# Reading an Interface: A Minibinder against a DUF2017 Domain-Containing Protein

The target is a DUF2017 domain-containing protein, and the sequence used here may be one domain of it. The binder is a 66-residue minibinder built from helices. Every structure and outcome below is computed rather than measured, so the laboratory could tell a different story.

Target sequence: MAKAFKFGIKGITGYLEPAERELLRSLFDDVVSMLEPEERTNQDPLAALVGLDSAAREPSDRALRRLLPNVSKNDDAASLEFRRYTERSLRESKIGALKAASLGLDKDELVLTPADARHWSMALNDVRLVLAERLDIRDDEDAGHVHLMQDWSQAEDVESYLALVYNFTTWLQESLVQAMLQSLETRR

Starting binder sequence: MSIKEKIKKLEKAAKADDEEEFKKALEELKETGDPEVIEIALLASQSYGDFKGIQTIFYEYLFYLN

Folding the sequences together gives this model.
């Protein structure tokens, strides 16, 4: 059974069983895949300088838009340059945190440095953003059409699973943040 | 007001999806001058509430570091 993160003599610790580690590894890997720009779609050096798939536009996936939000517009040219710079930096930061957290999933017991804790908190939050958007899509516009087209039992099973995973990752995230706050207080 | 109380104020605003109150609470945390406090507060706020407003503010935190 998983144990929430806590702060104690060993620092910040947690415990995950093999099934829970495999679930989280899969979730972290999925989000990394969503965030990777097109790792080899276009290796044109000029395209890389001016924006990779520059004909590309805002991601069509609503979850990815939530991970990489648009900056408010001020000037079209200036806004485009800031948007391009900011999104790349944010993407790289999120990928780094997800990969760093994934490295800790090789063992049942987690012992986190402060840097590890920050990576884990960011990684769990990004997973939660994706799950929240998936649940919200099914509750809003698409719910009307999906509800008319299929049986509640099929959609409800998937939605229930996603909600359970969201609650699990939320439980981990909340316990981790509390442990980080306790750790900060003791380092004064 | 303690750092813990300032963080709770930020979390409350995030839970309520109140972007203006969230910005006010974040400015108070910025006055501490401690980037670790700000980072933990932002991470804690993302554990509650609607994430749409929080993403914009997390984005502003990245600019604050620059």

In the starting model, the binder's third helix does much of the work. Its I40 and V37 lie against a greasy strip of the target that includes M180, L181 and L184, while L43 reaches S121 and M180. Around them sit charge pairs: binder E36 with target R187, E39 with R118, and D50 with R66. Binder K4, on the first helix, pairs with target E185. The fourth helix adds F58 against M122, Y59 against L90 and F63 against T86.

This design is the first incumbent. Each trial alters the incumbent of the moment, and a changed design replaces it only if it is predicted to bind better.

## Trial 1: Y48F and K52R

What happens if Y48, near the end of helix 3, loses its hydroxyl while K52, in the following loop, becomes arginine? Neither old side chain has a steady target contact.

Predicted affinity hardly moves, and the incumbent stays. F48 only grazes target A143 and Y166, and R52 finds no steady partner. The pose shifts: Y59 gains F82, but D50 loses its salt bridge with R66. With so little contact at either site, a small effect is unsurprising.

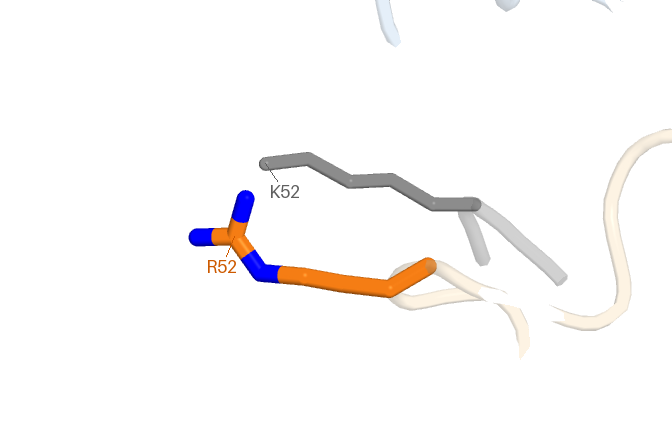
Close-up of K52R, old side chain gray and new one orange; target residues, blue in these close-ups, are all too far away to be drawn. In every panel, a dashed line is a polar contact in that particular model; the text goes by what most predictions agree on, which may be fewer bonds.

## Trial 2: L43Y

Could a tyrosine serve at position 43, in the middle of helix 3? The leucine there packs against target S121 and M180.

Predicted affinity increases, and the design with Y43 becomes the incumbent. Y43 covers R118, S121, M122 and M180, and its backbone hydrogen-bonds to N125 and Q173. As the pose shifts, I7 meets L181 and D34 pairs with R188, though E11 ends up near the like-charged E174. The larger aromatic side chain probably helps by covering more surface.

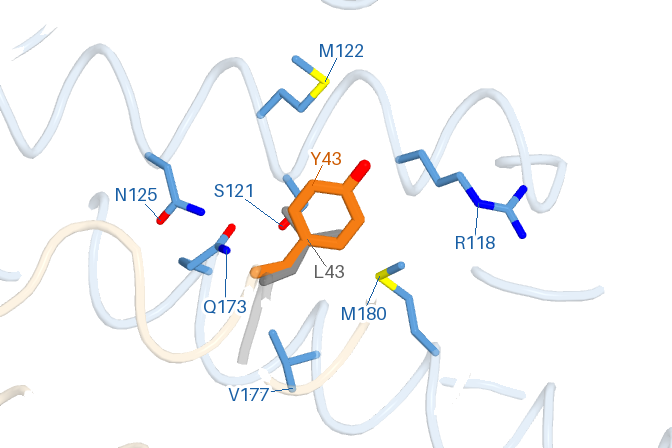
Close-up of L43Y, with target residues including R118, S121, M122 and M180.

## Trial 3: E39D and D50W

Does helix 3 need its exact acids? One change shortens E39, which pairs with target R118; the other swaps D50, which pairs with R66, for a large aromatic.

Predicted affinity decreases sharply, so the incumbent stays. D39 makes only loose contact with R118, and W50 lies against L129 and I137 instead of pairing with R66. Y43 also loses its backbone hydrogen bonds. Weakened charge pairing is the likely reason, but the two changes cannot be separated.

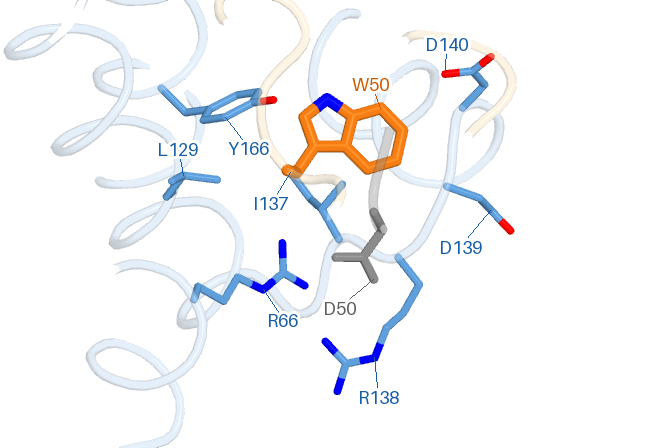
Close-up of D50W, with target residues including R66, L129 and I137.

## Trial 4: K4R and Q55L

What if K4 on helix 1 keeps its charge but becomes arginine, while Q55 on helix 4 turns greasy? In the incumbent, K4 lies loosely near target Q178, L181 and E185, and Q55 packs against P69.

Predicted affinity decreases by a large margin, and the incumbent is kept. Yet R4 gains a salt bridge with E185 and a hydrogen bond to Q178, while L55 touches both P69 and L129. Elsewhere, Y43 loses its backbone bond to Q173 and Y48 its contact with R128. The local contacts don't explain the size of the drop, nor which change causes it.

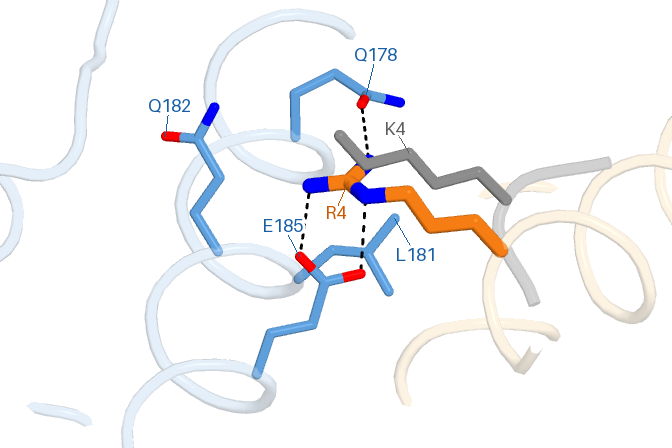
Close-up of K4R, with target residues Q178, L181, Q182 and E185.

## Trial 5: K15L and D34N

How much do two charges at the edge matter? K15, on helix 1, hovers near target D140 and E174, and D34, in a loop, pairs with R188. Here they become leucine and asparagine.

Predicted affinity decreases, and the incumbent holds its place. L15 does pack against D139, D140 and A143, and E19 picks up a salt bridge with K73. But N34 only brushes L184, and Y43 loses S121 and M180. Removing charges that suit their oppositely charged neighbors may be the cost, though the pair leaves the blame shared.

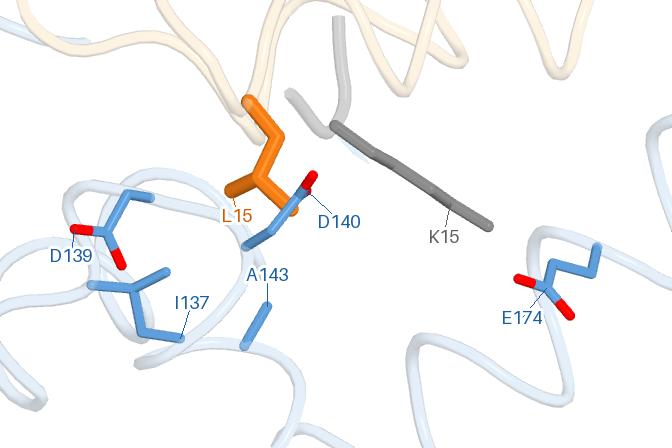
Close-up of K15L, with target residues including D139, D140, A143 and E174.

## Trial 6: K4M

Can position 4 do without its charge? The lysine rests lightly near target Q178, L181 and E185, and methionine is similar in length but uncharged.

Predicted affinity decreases, so K4 remains in the incumbent. M4 packs against Q178 and L181, but contacts fade elsewhere: Y43 with M180, F63 with S93, and Y64 with T86. Methionine cannot answer the negative charge of E185, which may be why its added packing does not pay.

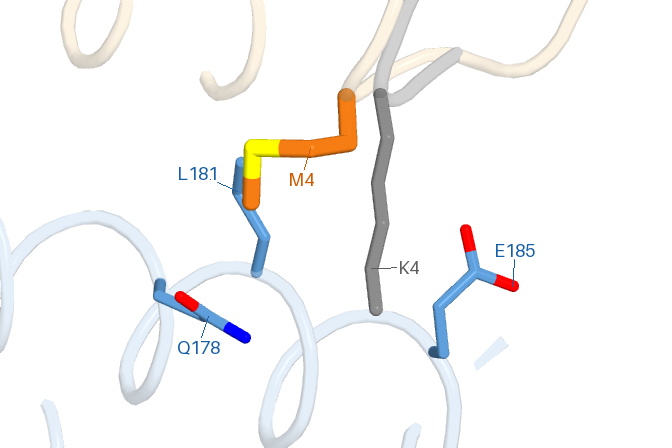
Close-up of K4M, with target residues Q178, L181 and E185.

## Trial 7: S47I

Should position 47 on helix 3 be polar or greasy? The incumbent's serine hydrogen-bonds to target N125 and R128 and also touches L129. Isoleucine offers bulk without polarity.

Predicted affinity decreases, and S47 is retained. I47 packs against Q173 and E174 instead, while D50 gains a salt bridge with R128 and a hydrogen bond to Y166. Y43 gives up its backbone bonds to N125 and Q173. The loss of serine's hydrogen bonds is a plausible reason in this setting.

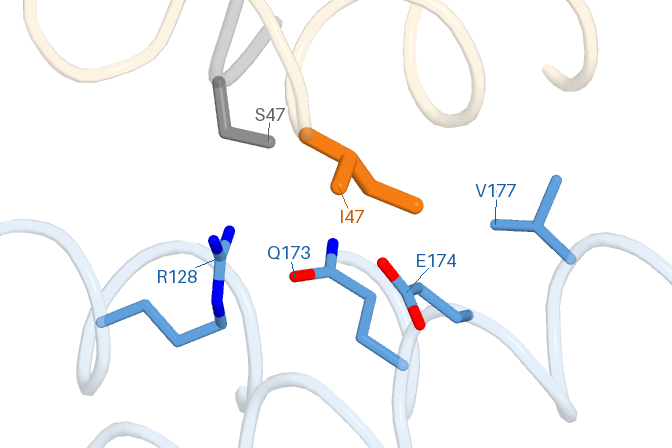
Close-up of S47I, with target residues R128, Q173, E174 and V177.

## Trial 8: G49M

What does a side chain do where there was none? G49, late in helix 3, offers target R66 only a backbone hydrogen bond. The change puts methionine there.

Predicted affinity decreases strongly, leaving the incumbent unchanged. M49 merely skims L129. D50 takes over the backbone bond to R66 and also pairs with R128, but Y43 again loses its two backbone bonds. The added bulk probably disturbs this particular arrangement, since the pose shifts.

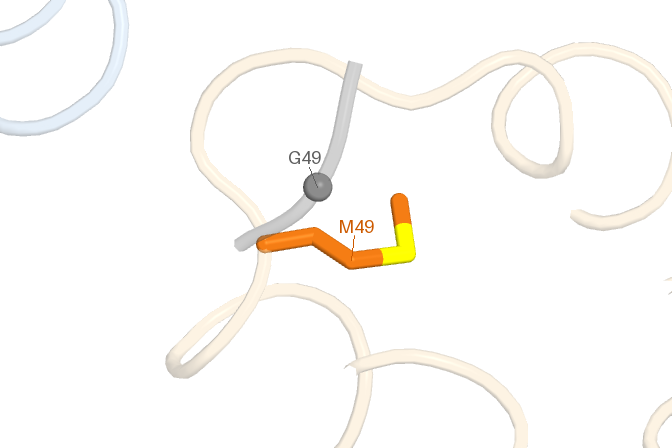
Close-up of G49M, where no target residue is close enough to be drawn.

## Trial 9: S47I and G49M

And if both of those changes are made together? The incumbent still has S47 bonded to target N125 and R128, and G49 bonded through its backbone to R66.

Predicted affinity increases, and the double change becomes the incumbent. I47 now packs against R128, Q173 and E174, while M49 has no steady target contact. D34 pairs with R187, A44 reaches L181 and D50 pairs with R128. Each change loses when made alone, so the gain belongs to the combination; perhaps the two bulkier side chains favor a pose that neither reaches by itself.

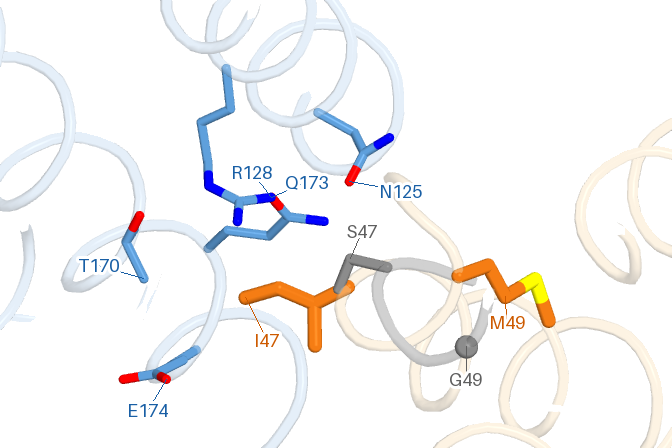
Close-up of S47I and G49M, with target residues N125, R128, T170, Q173 and E174.

## Trial 10: I47E and Y59W

Would an acid suit position 47, and a larger aromatic position 59? I47 packs against target R128, Q173 and E174. Y59, on helix 4, packs against P69, L90 and K94 and hydrogen-bonds to K94.

Predicted affinity decreases dramatically, and the incumbent stands. The model settles on no trustworthy pose, so new contacts can't be read. Glutamate would bring a negative charge near E174, one possible reason, but the share owed to Y59W is unknown.

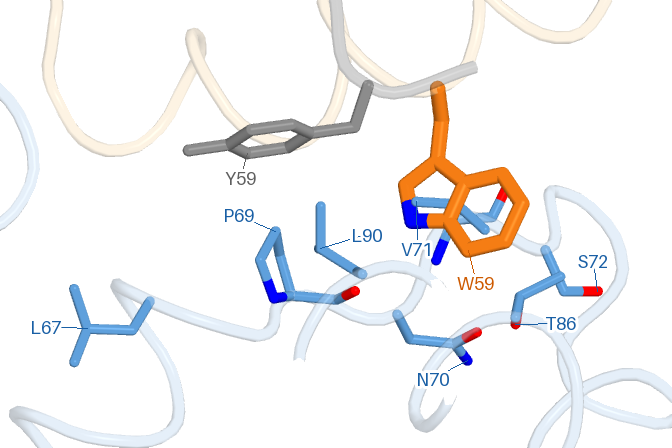
Close-up of Y59W, with target residues including P69, V71, T86 and L90.

## Trial 11: M49G and D50S

Is M49 still needed, and can the neighboring acid be trimmed? M49 has no steady target contact. D50 pairs with target R128, hydrogen-bonds to N125 and packs against L129.

Predicted affinity decreases heavily, and neither change is kept. S50 only brushes R138 and D140, D34 loses R187, and A44 loses L181. I47 does gain a backbone bond to R128, and Y48 bonds to E174. Serine has no charge to pair with R128, a likely part of the loss, though M49G may contribute too.

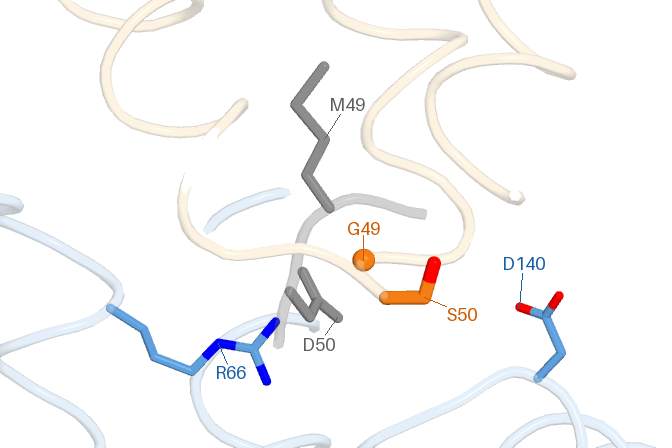
Close-up of D50S and M49G, with target residues R66 and D140.

## Trial 12: E36I and A44L

Can helix 3 take more grease? E36 packs against target R187 and forms a salt bridge with it, while the small A44 touches L181. The changes make them isoleucine and leucine.

Predicted affinity decreases steeply, and the incumbent remains. Again no pose is reliable enough to show new contacts. Isoleucine cannot pair with R187's charge, which may explain part of the fall; the effect of A44L alone is untested.

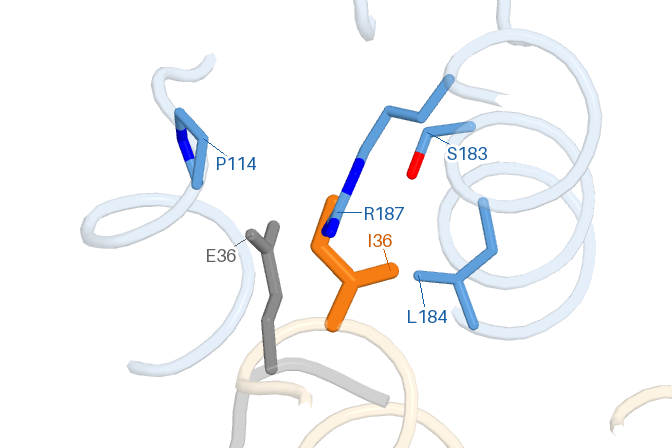
Close-up of E36I, with target residues P114, S183, L184 and R187.

## Trial 13: V37E

With arginines close by, might an acid help at position 37? The valine there packs against target L184.

Predicted affinity decreases by a wide margin, so V37 stays. E37 still touches L184 but gains no salt bridge. D34 loses its pairing with R187, A44 its contact with L181, and F51 its contact with A132. A charged side chain is probably a poor match for greasy L184.

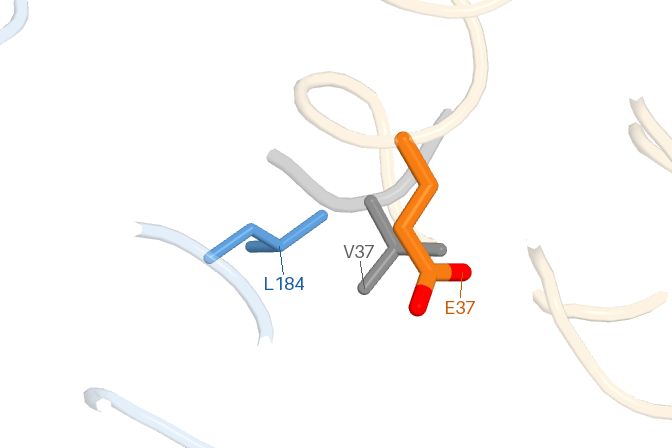
Close-up of V37E, with target residue L184.

## Trial 14: K23R

Can a change away from the main contacts matter? K23, on helix 2, has no steady target contact, and arginine would keep its positive charge.

Predicted affinity increases, and R23 joins the incumbent. Even so, R23 makes no steady target contact either, and no other contact changes notably. The contacts simply don't explain this gain.

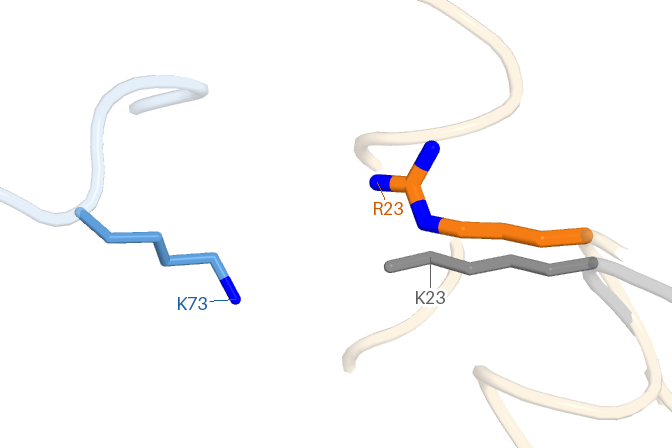
Close-up of K23R, with target residue K73.

## Trial 15: V37E

Does the same acid fare differently now that R23 is in place? V37 still packs against target L184.

Predicted affinity decreases, less severely than before, and the incumbent keeps V37. This time E37 touches L184 and also forms a salt bridge with R188. Even that pairing does not rescue it, which fits the idea that a charge sits poorly against L184.

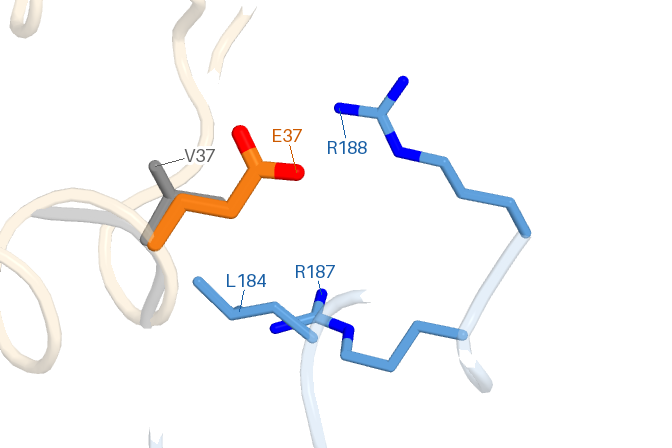
Close-up of V37E, with target residues L184, R187 and R188.

## Trial 16: F51R

What if the loop's aromatic becomes a long, charged side chain? F51 packs against target A132, I137, R138, D139 and A143.

Predicted affinity decreases greatly, and F51 is kept. R51 finds no steady target contact, D50 loses N125 and L129, and F63 loses L90. Giving up a broad aromatic surface is the likely cost.

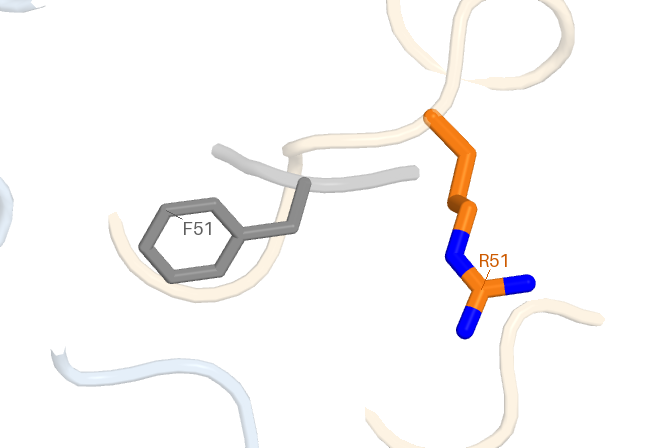
Close-up of F51R, where no target residue is close enough to be drawn.

## The final design

The best design overall is the incumbent left by trial 14, carrying L43Y, S47I, G49M and K23R. Its predicted affinity is far higher than the starting design's, and its modelled interface is confident.

Final binder sequence: MSIKEKIKKLEKAAKADDEEEFRKALEELKETGDPEVIEIALYASQIYMDFKGIQTIFYEYLFYLN

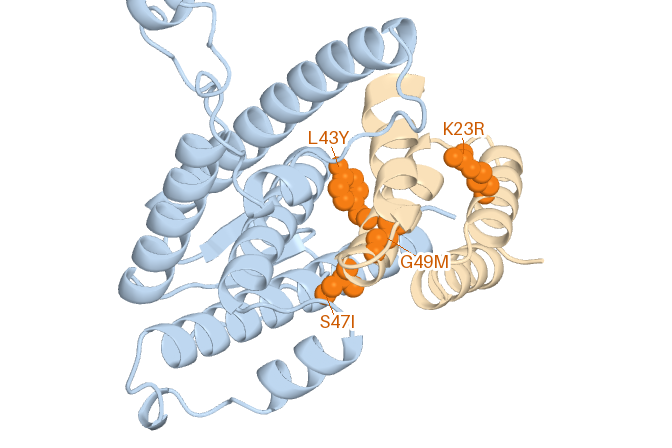
The whole final complex, target pale blue and binder pale orange, with the side chains that differ from the start as orange spheres.

## What this target wants from a binder

The predictions favor a helix 3 that is greasy in the middle and acidic around it. V37 and I40 cover target L184, with I40 also reaching M180 and L181. Position 37 should stay uncharged, since glutamate loses there twice. Position 43 favors a large aromatic that spans R118 to M180.

Target arginines call for acids: E36 for R187, E39 for R118 and D50 for R128. Replacements at all three lose, though always alongside another change. At position 4, a positive charge near E185 looks preferable to methionine; arginine remains unresolved.

Positions 47 and 49 are best treated as a pair: isoleucine and methionine help together and hurt separately. Past helix 3, F51 should remain a broad aromatic against A132, I137 and A143. On helix 4, Y59 meets P69, L90 and K94, and tryptophan there is doubtful.

What to avoid, then, is charge against the greasy strip, lost partners for the arginines, and bulk added at one position without regard to its neighbors. K23R is a reminder that some predicted gains come without a visible reason.